Recognition of an XRE family regulator by a designed nanobody

The target was a bacterial XRE family transcriptional regulator.

Target sequence: MNILEVFWTNVHYQAEEKGVTFTALMGGNTTGAKNKTANITLKKVQEIAEILGIDDYASLFEQVEEETWMN

Starting nanobody: EVQLVESGGGLVQPGGSLRLSCAASGFTFSFYNTAWYRQAPGKGRELVAGIRYNGKIDYADSVKGRFTISRDNAKNTLYLQMNSLRPEDTAVYYCAARPARPRSSRKGDDYWGQGTLVTVSS

Structure prediction before any mutation:
């Protein structure tokens, strides 16, 4: 499992739920975050969690639901 | 506001080709499971082809080898190249997107375009 893909997908979900842009979280270039490839420090994870109002940092690493396609 | 807009439908003879496009605004496709669905008159909506958020591709058995799905995440555009078209491919084709989400999350809404009509007839 790609931990960066999991992390950035969780960040995207939380940001969408709270109306926060990736620019507000990253302060600049968001290309790597949007591509789910940007490396990140634990200090930056803490900063992102604080902006999103998240106390449980482990929630940013929850598994992503598998798509089952509906008709 | 999030929108999906399909284009490229039309009337084509059997054996012909069409390319459908779906332009998205208001979200980043790399975080979405994106797909083409179709609905023939009097029938239910069915999956044609999909690209998951992680890039994995699925096709309905009925279109394998004839249709090719692709996605340009930089342009937020989903494509469907349809070759060797048959009368049974006649339908309204819909672009759809569903956000990739954590397993414990509450399921959100699917996003759908208005559809583009494809008619395959002599």

All structures and binding outcomes were computational predictions, not laboratory measurements.

The first variant, F31→Q/R52→N/R98→Y, was predicted to bind far worse than the starting nanobody, which remained the reference. In the binder, F31 had nestled among target W8, T9, H12, F22, K34 and K36, R52 had hydrogen-bonded to the backbone of target E67, and R98 had formed a salt bridge with that glutamate. The variant could not be placed reliably. A polar amide probably replaced the enclosed ring poorly, although no change was tested alone.

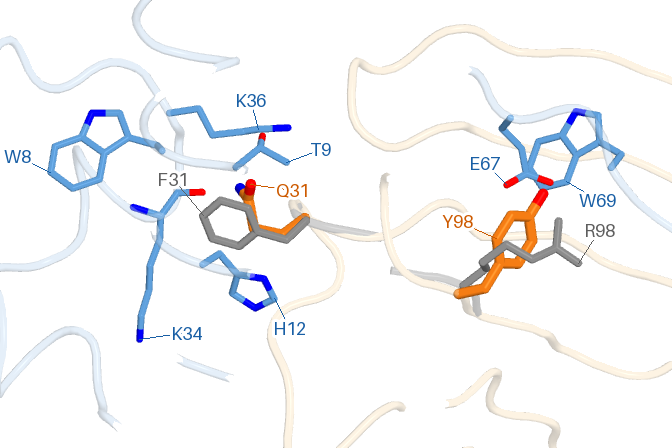
F31→Q/R98→Y laid onto the reference pose near target W8, H12, K34 and E67, with old side chains gray, new ones orange and target residues blue. Only one of the repeated predictions is pictured each time, with dashes for its possible hydrogen bonds; the text counts only contacts that most of the models share.

With N33→D/R103→Y/S104→T, predicted binding was reduced. Binder Y103 kept the backbone hydrogen bond to target Q63 but lost the arginine's contacts with target E62 and E65, while T104 still bonded to target E62. Binder D33 stayed against target W69 but no longer met E67. Adding a negative charge and removing a positive one likely suited this acidic stretch badly.

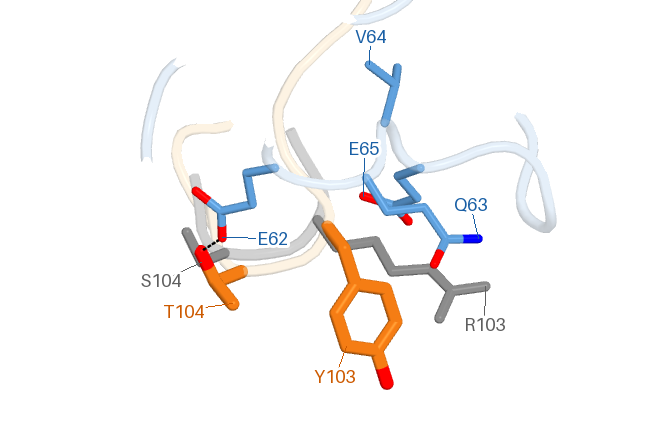
R103→Y/S104→T beside target E62, Q63 and E65.

Y53→N/R98→I/P102→V scored far below the reference and gave no dependable pose. Binder Y53 had rested on target E5 and V64, and P102 on target Y13 and E62. Losing an aromatic ring, the charge that paired with target E67, or proline's restraint on the CDR3 loop could each have contributed.

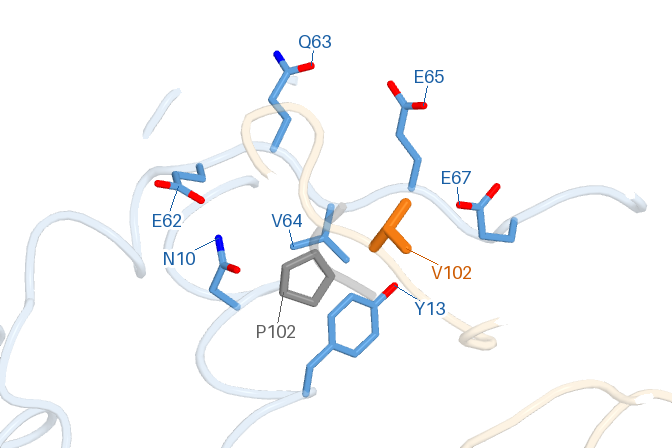
P102→V near target Y13, E62 and Q63.

Predicted affinity increased with T28→I/Y53→F/S105→A, which became the reference. Binder F53 exchanged target E5 for M1, keeping its contact with target V64 and its backbone hydrogen bond to target K36. Binder I28 and A105 still lay against target K34 and Y13, respectively, and binder R103 gained a salt bridge to target E65. Each change removed a hydroxyl, suggesting that these sites, taken together, favored nonpolar packing.

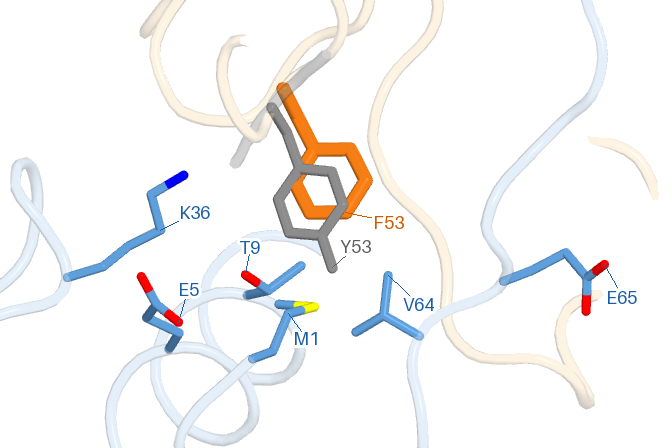
Y53→F among target M1, E5, K36 and V64.

N54→I/I57→A/G108→P was predicted to bind better and was carried forward. Binder N54 had only grazed target E66, whereas I54 joined F53 against target M1, plausibly extending a hydrophobic patch. Binder positions 57 and 108 made no lasting contact before or after. Elsewhere, binder I28 reached target H12 and F22, and Y32 reached target E16, although Y37 lost target M70 and R52 lost target W69.

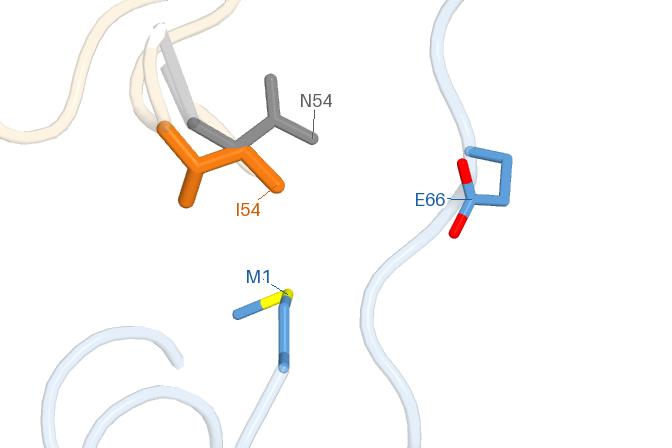
N54→I with target M1 and E66.

I28→T/T34→M/P99→L/D109→P greatly reduced predicted binding. Binder T28 retained target K34 but not H12 or F22, and binder Y32 came away from target H12 and E16. New contacts, including those of L99 with target Y13 and P109 with target W69, apparently did not compensate for the loosened CDR1 loop.

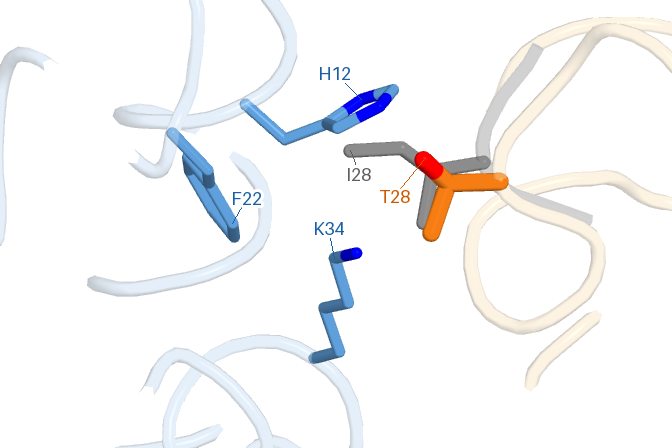
I28→T beside target H12, F22 and K34.

The variant D58→N/R106→P/K107→P/D110→V scored above the reference and replaced it. None of the old residues had held a steady contact in that reference. Binder N58 now lay against target T68 and hydrogen-bonded to the backbone of target W69, on which binder V110 also rested. Framework residues Y37 and L47 gained hydrogen bonds to target M70 and N71, respectively. Removing two carboxylates may have eased the approach of the target's acidic tail, and the prolines may have stiffened CDR3.

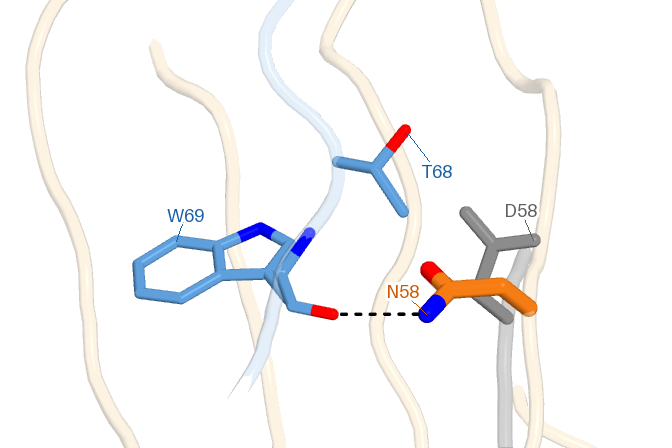
D58→N next to target T68 and W69.

Predicted affinity decreased sharply for F53→Y/R101→N/P106→Y, and the complex could not be modelled with confidence. Binder F53 had touched target M1, T9, K36 and V64, while P106 had merely brushed target Y13. Binder R101 had lain along target Y13, bonded to the backbone of E65 and formed a salt bridge with E67. Because tyrosine 53 had allowed a defined pose at the start, the CDR3 changes seemed the likelier cause.

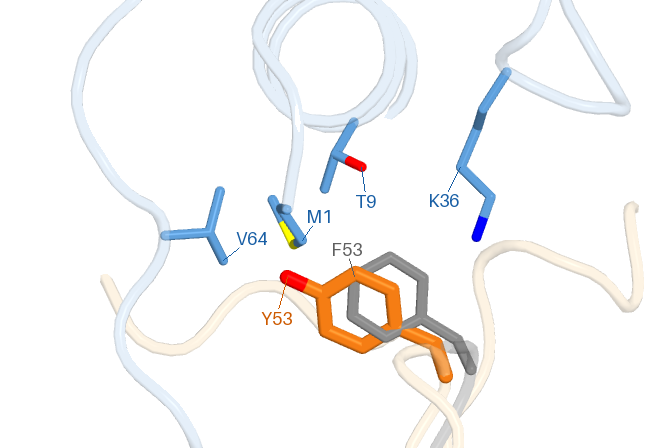
F53→Y amid target M1, T9, K36 and V64.

S30→D/A97→L/R101→N/P106→Y was predicted to bind far worse, again without a reliable pose. Binder S30 had hydrogen-bonded to target K34 and K36, and A97 had scarcely reached target W69. The recurrence of R101→N/P106→Y cast suspicion on that pair without separating its members. Asparagine offered neither the reach nor the charge of arginine, a plausible handicap among the target's glutamates.

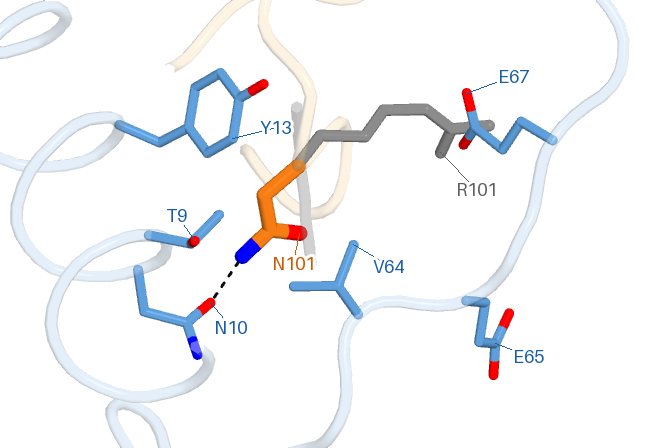
R101→N near target Y13, E65 and E67.

For Y32→N/R98→P/S104→R, predicted binding was greatly reduced. Binder N32 lost the tyrosine's hold on target H12 and E16, and P98 kept target W69 but lost E67. Hydrogen bonds from binder T34, L47 and N58 to the target's tail also disappeared. New salt bridges from R104 to target E62 and R103 to target E65 did not rescue the variant, so charge pairing alone seemed insufficient.

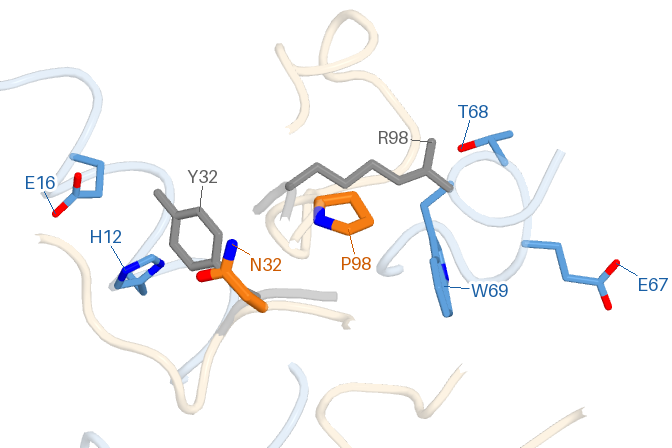
Y32→N/R98→P with target H12, E16, E67 and W69.

F31→V/N33→T/P99→V/P102→V scored far below the reference. No trustworthy pose emerged, leaving only the old contacts as evidence. Valine was probably too small for the pocket that binder F31 had filled around target W8, H12 and F22. Binder N33 had contacted target W69, and P102 target Y13 and E62. P99 had made only marginal contacts, but replacing both prolines may have loosened CDR3.

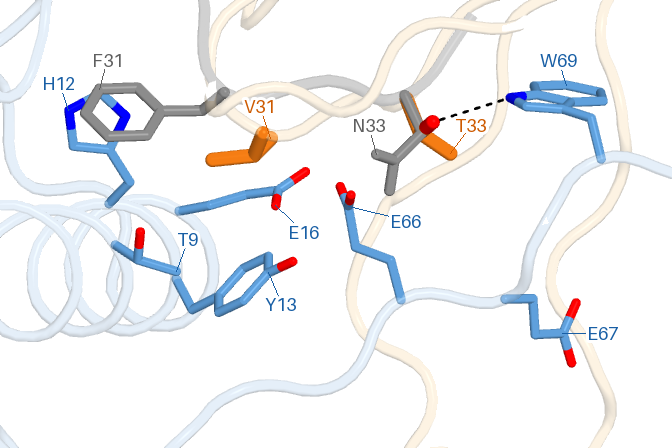
F31→V/N33→T near target T9, H12, E67 and W69.

A large decrease in predicted affinity followed F27→K/Y32→K/N33→V, whose placement on the target was uncertain. Binder F27 had only skimmed target E16, so its ring may have mattered more for supporting CDR1. Lysine 32 could in principle have paired with target E16, but lacked the flat face that tyrosine had offered target H12. The fate of position 33's contact with target W69 was unknown.

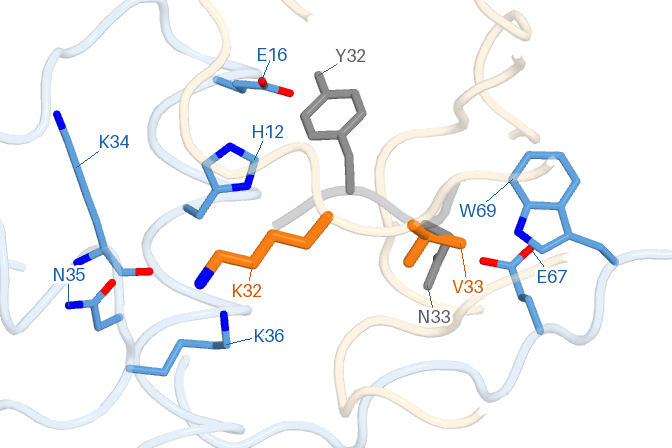
Y32→K/N33→V laid onto the reference pose beside target H12, E16 and W69.

F31→Y/G50→S/V110→Y was predicted to bind worse. Binder Y31 kept all the phenylalanine's neighbors and added a hydrogen bond to the backbone of target A33. Binder S50 and Y110 both met target W69, and Y110 bonded to the backbone of target M70. However, binder T34 and N58 lost their hydrogen bonds to target W69. The larger side chains may have shifted the tail, but these mixed gains and losses gave no clear explanation.

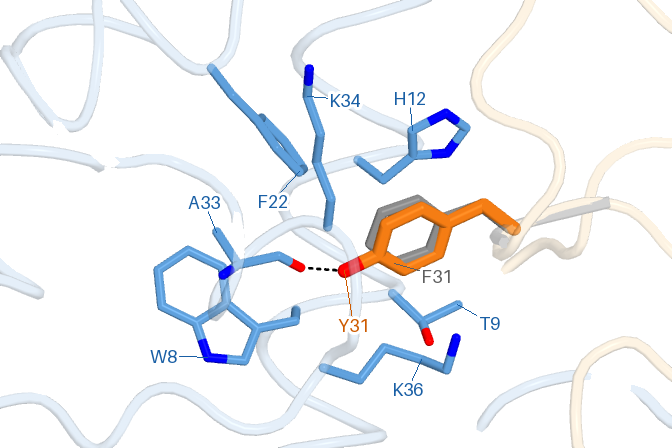
F31→Y among target W8, H12, F22 and A33.

Predicted binding was reduced by F27→Y/G50→L/A97→T. Binder G50 and A97 had both lightly touched target W69, whereas L50 met target T68 and T97 had no stable partner. Binder Y27 remained marginal to target E16. Binder T34 and L47 lost contacts with target W69, and L47 its bond to target N71, suggesting that the small residues had left room for the tail to settle.

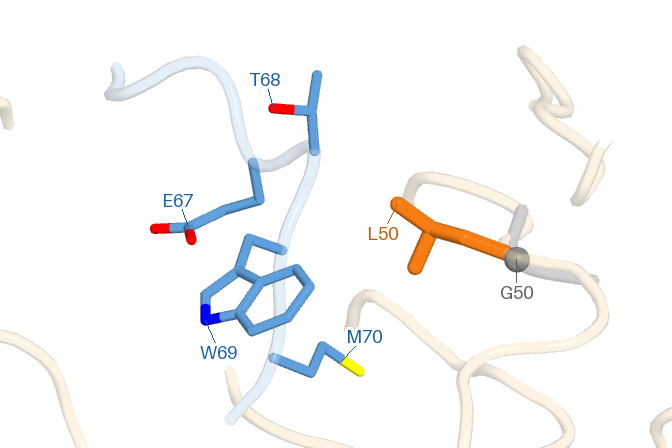
G50→L alongside target T68, W69 and M70.

I28→T/R52→S/R103→P scored far below the reference. Binder T28 again lost target H12 and F22, and S52 gave up a salt bridge with target E66. Proline, having no backbone NH to donate, probably disrupted the pairing of the two main chains: position 103 lost its hydrogen bonds to target E62 and Q63. Nearby binder R101 also lost its backbone bond to target E65 and its salt bridge to target E67.

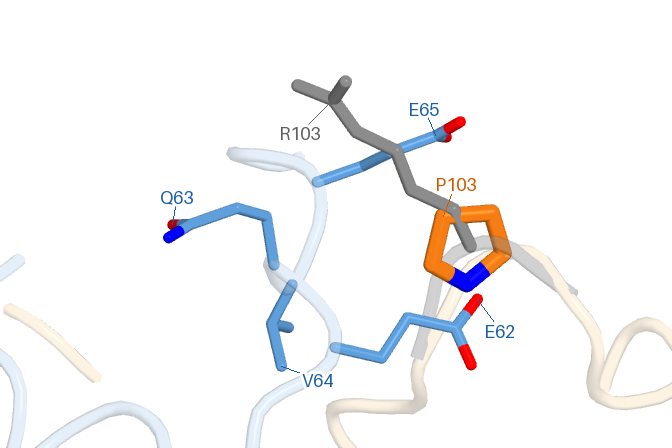
R103→P beside target E62, Q63, V64 and E65.

Predicted binding was essentially unchanged by R52→F/R98→Y/R101→K, and the reference was retained. Binder F52 traded a salt bridge for packing along target E66 to W69, while Y98 bonded to the backbone of target T68 and touched target W69 and M70. Binder K101 preserved the contacts with target Y13 and E65 but not E67, which paired with binder K56 instead. None of these arginines therefore appeared indispensable when other contacts compensated.

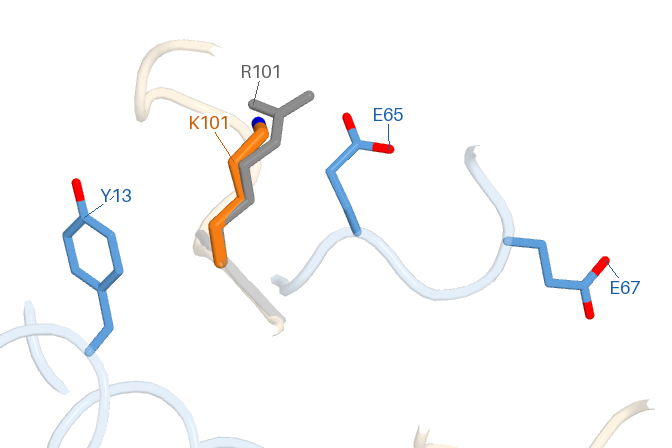
R101→K with target Y13, E65 and E67.

With Y32→R/N33→V/I51→W, predicted affinity decreased steeply. Binder R32 formed a salt bridge with target E16 but lost target H12, as did binder I28. Binder V33 and W51 met target W69 much as their predecessors had, while F53 lost target V64 and V110 lost target W69. Charge seemed a poor substitute for the ring at position 32, though the bulky tryptophan may also have distorted the nanobody.

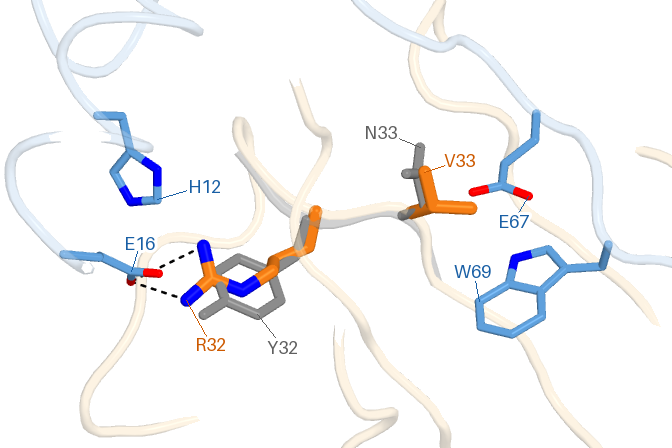
Y32→R/N33→V near target H12, E16 and W69.

The variant I28→T/T34→M/N58→D/D109→P was predicted to bind worse. Binder T28 fell short of target H12 and F22, M34 and D58 lacked the earlier hydrogen bonds to target W69, and Y37 lost its bond to target M70. Binder P109 made no steady contact. Aspartate's charge and lack of a side-chain hydrogen-bond donor may have counted against it beside the tail.

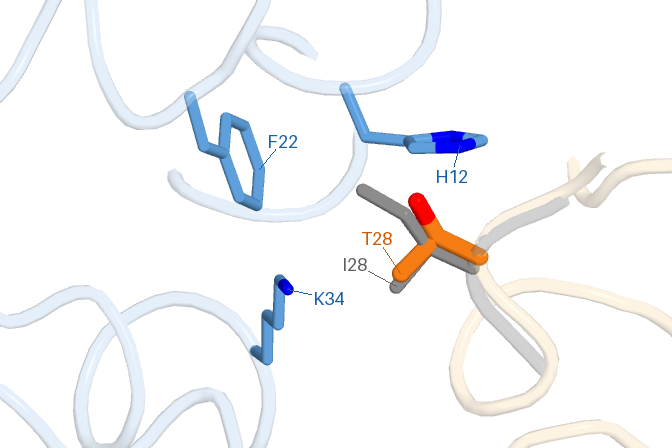
I28→T with target H12, F22 and K34.

The best design overall was the reference that combined T28→I/Y53→F/S105→A, N54→I/I57→A/G108→P and D58→N/R106→P/K107→P/D110→V. It was predicted to bind far better than the starting nanobody, and its interface was modelled with confidence.

Final nanobody: EVQLVESGGGLVQPGGSLRLSCAASGFIFSFYNTAWYRQAPGKGRELVAGIRFIGKANYADSVKGRFTISRDNAKNTLYLQMNSLRPEDTAVYYCAARPARPRSAPPPDVYWGQGTLVTVSS

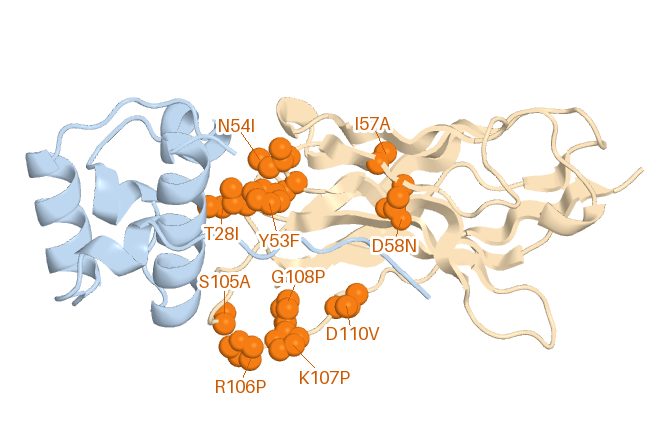
The whole final complex, with the target pale blue, the binder pale orange and side chains that differ from the start as orange spheres.

Because changes always came in groups, the preferences of single positions remained inferences. Against the target's helical surface around H12, E16 and F22, the predictions favored a CDR1 with nonpolar I28 and aromatic F31 and Y32. Near target M1, they favored hydrophobic binder residues F53 and I54. Along the acidic target segment from E62 to E67, they favored a CDR3 with a long, positive side chain at 101, followed by P102, R103 and S104, with backbone groups free to hydrogen-bond. Around target W69, they favored neutral N58 and nonpolar V110 in the binder, small residues at 50 and 97, and intact hydrogen bonds from T34, Y37 and L47 to the tail. They argued against removing the rings at binder positions 31 and 32, threonine at 28, proline at 103, and added negative charge or crowding beside the tail, even where a new salt bridge or hydrogen bond appeared in exchange.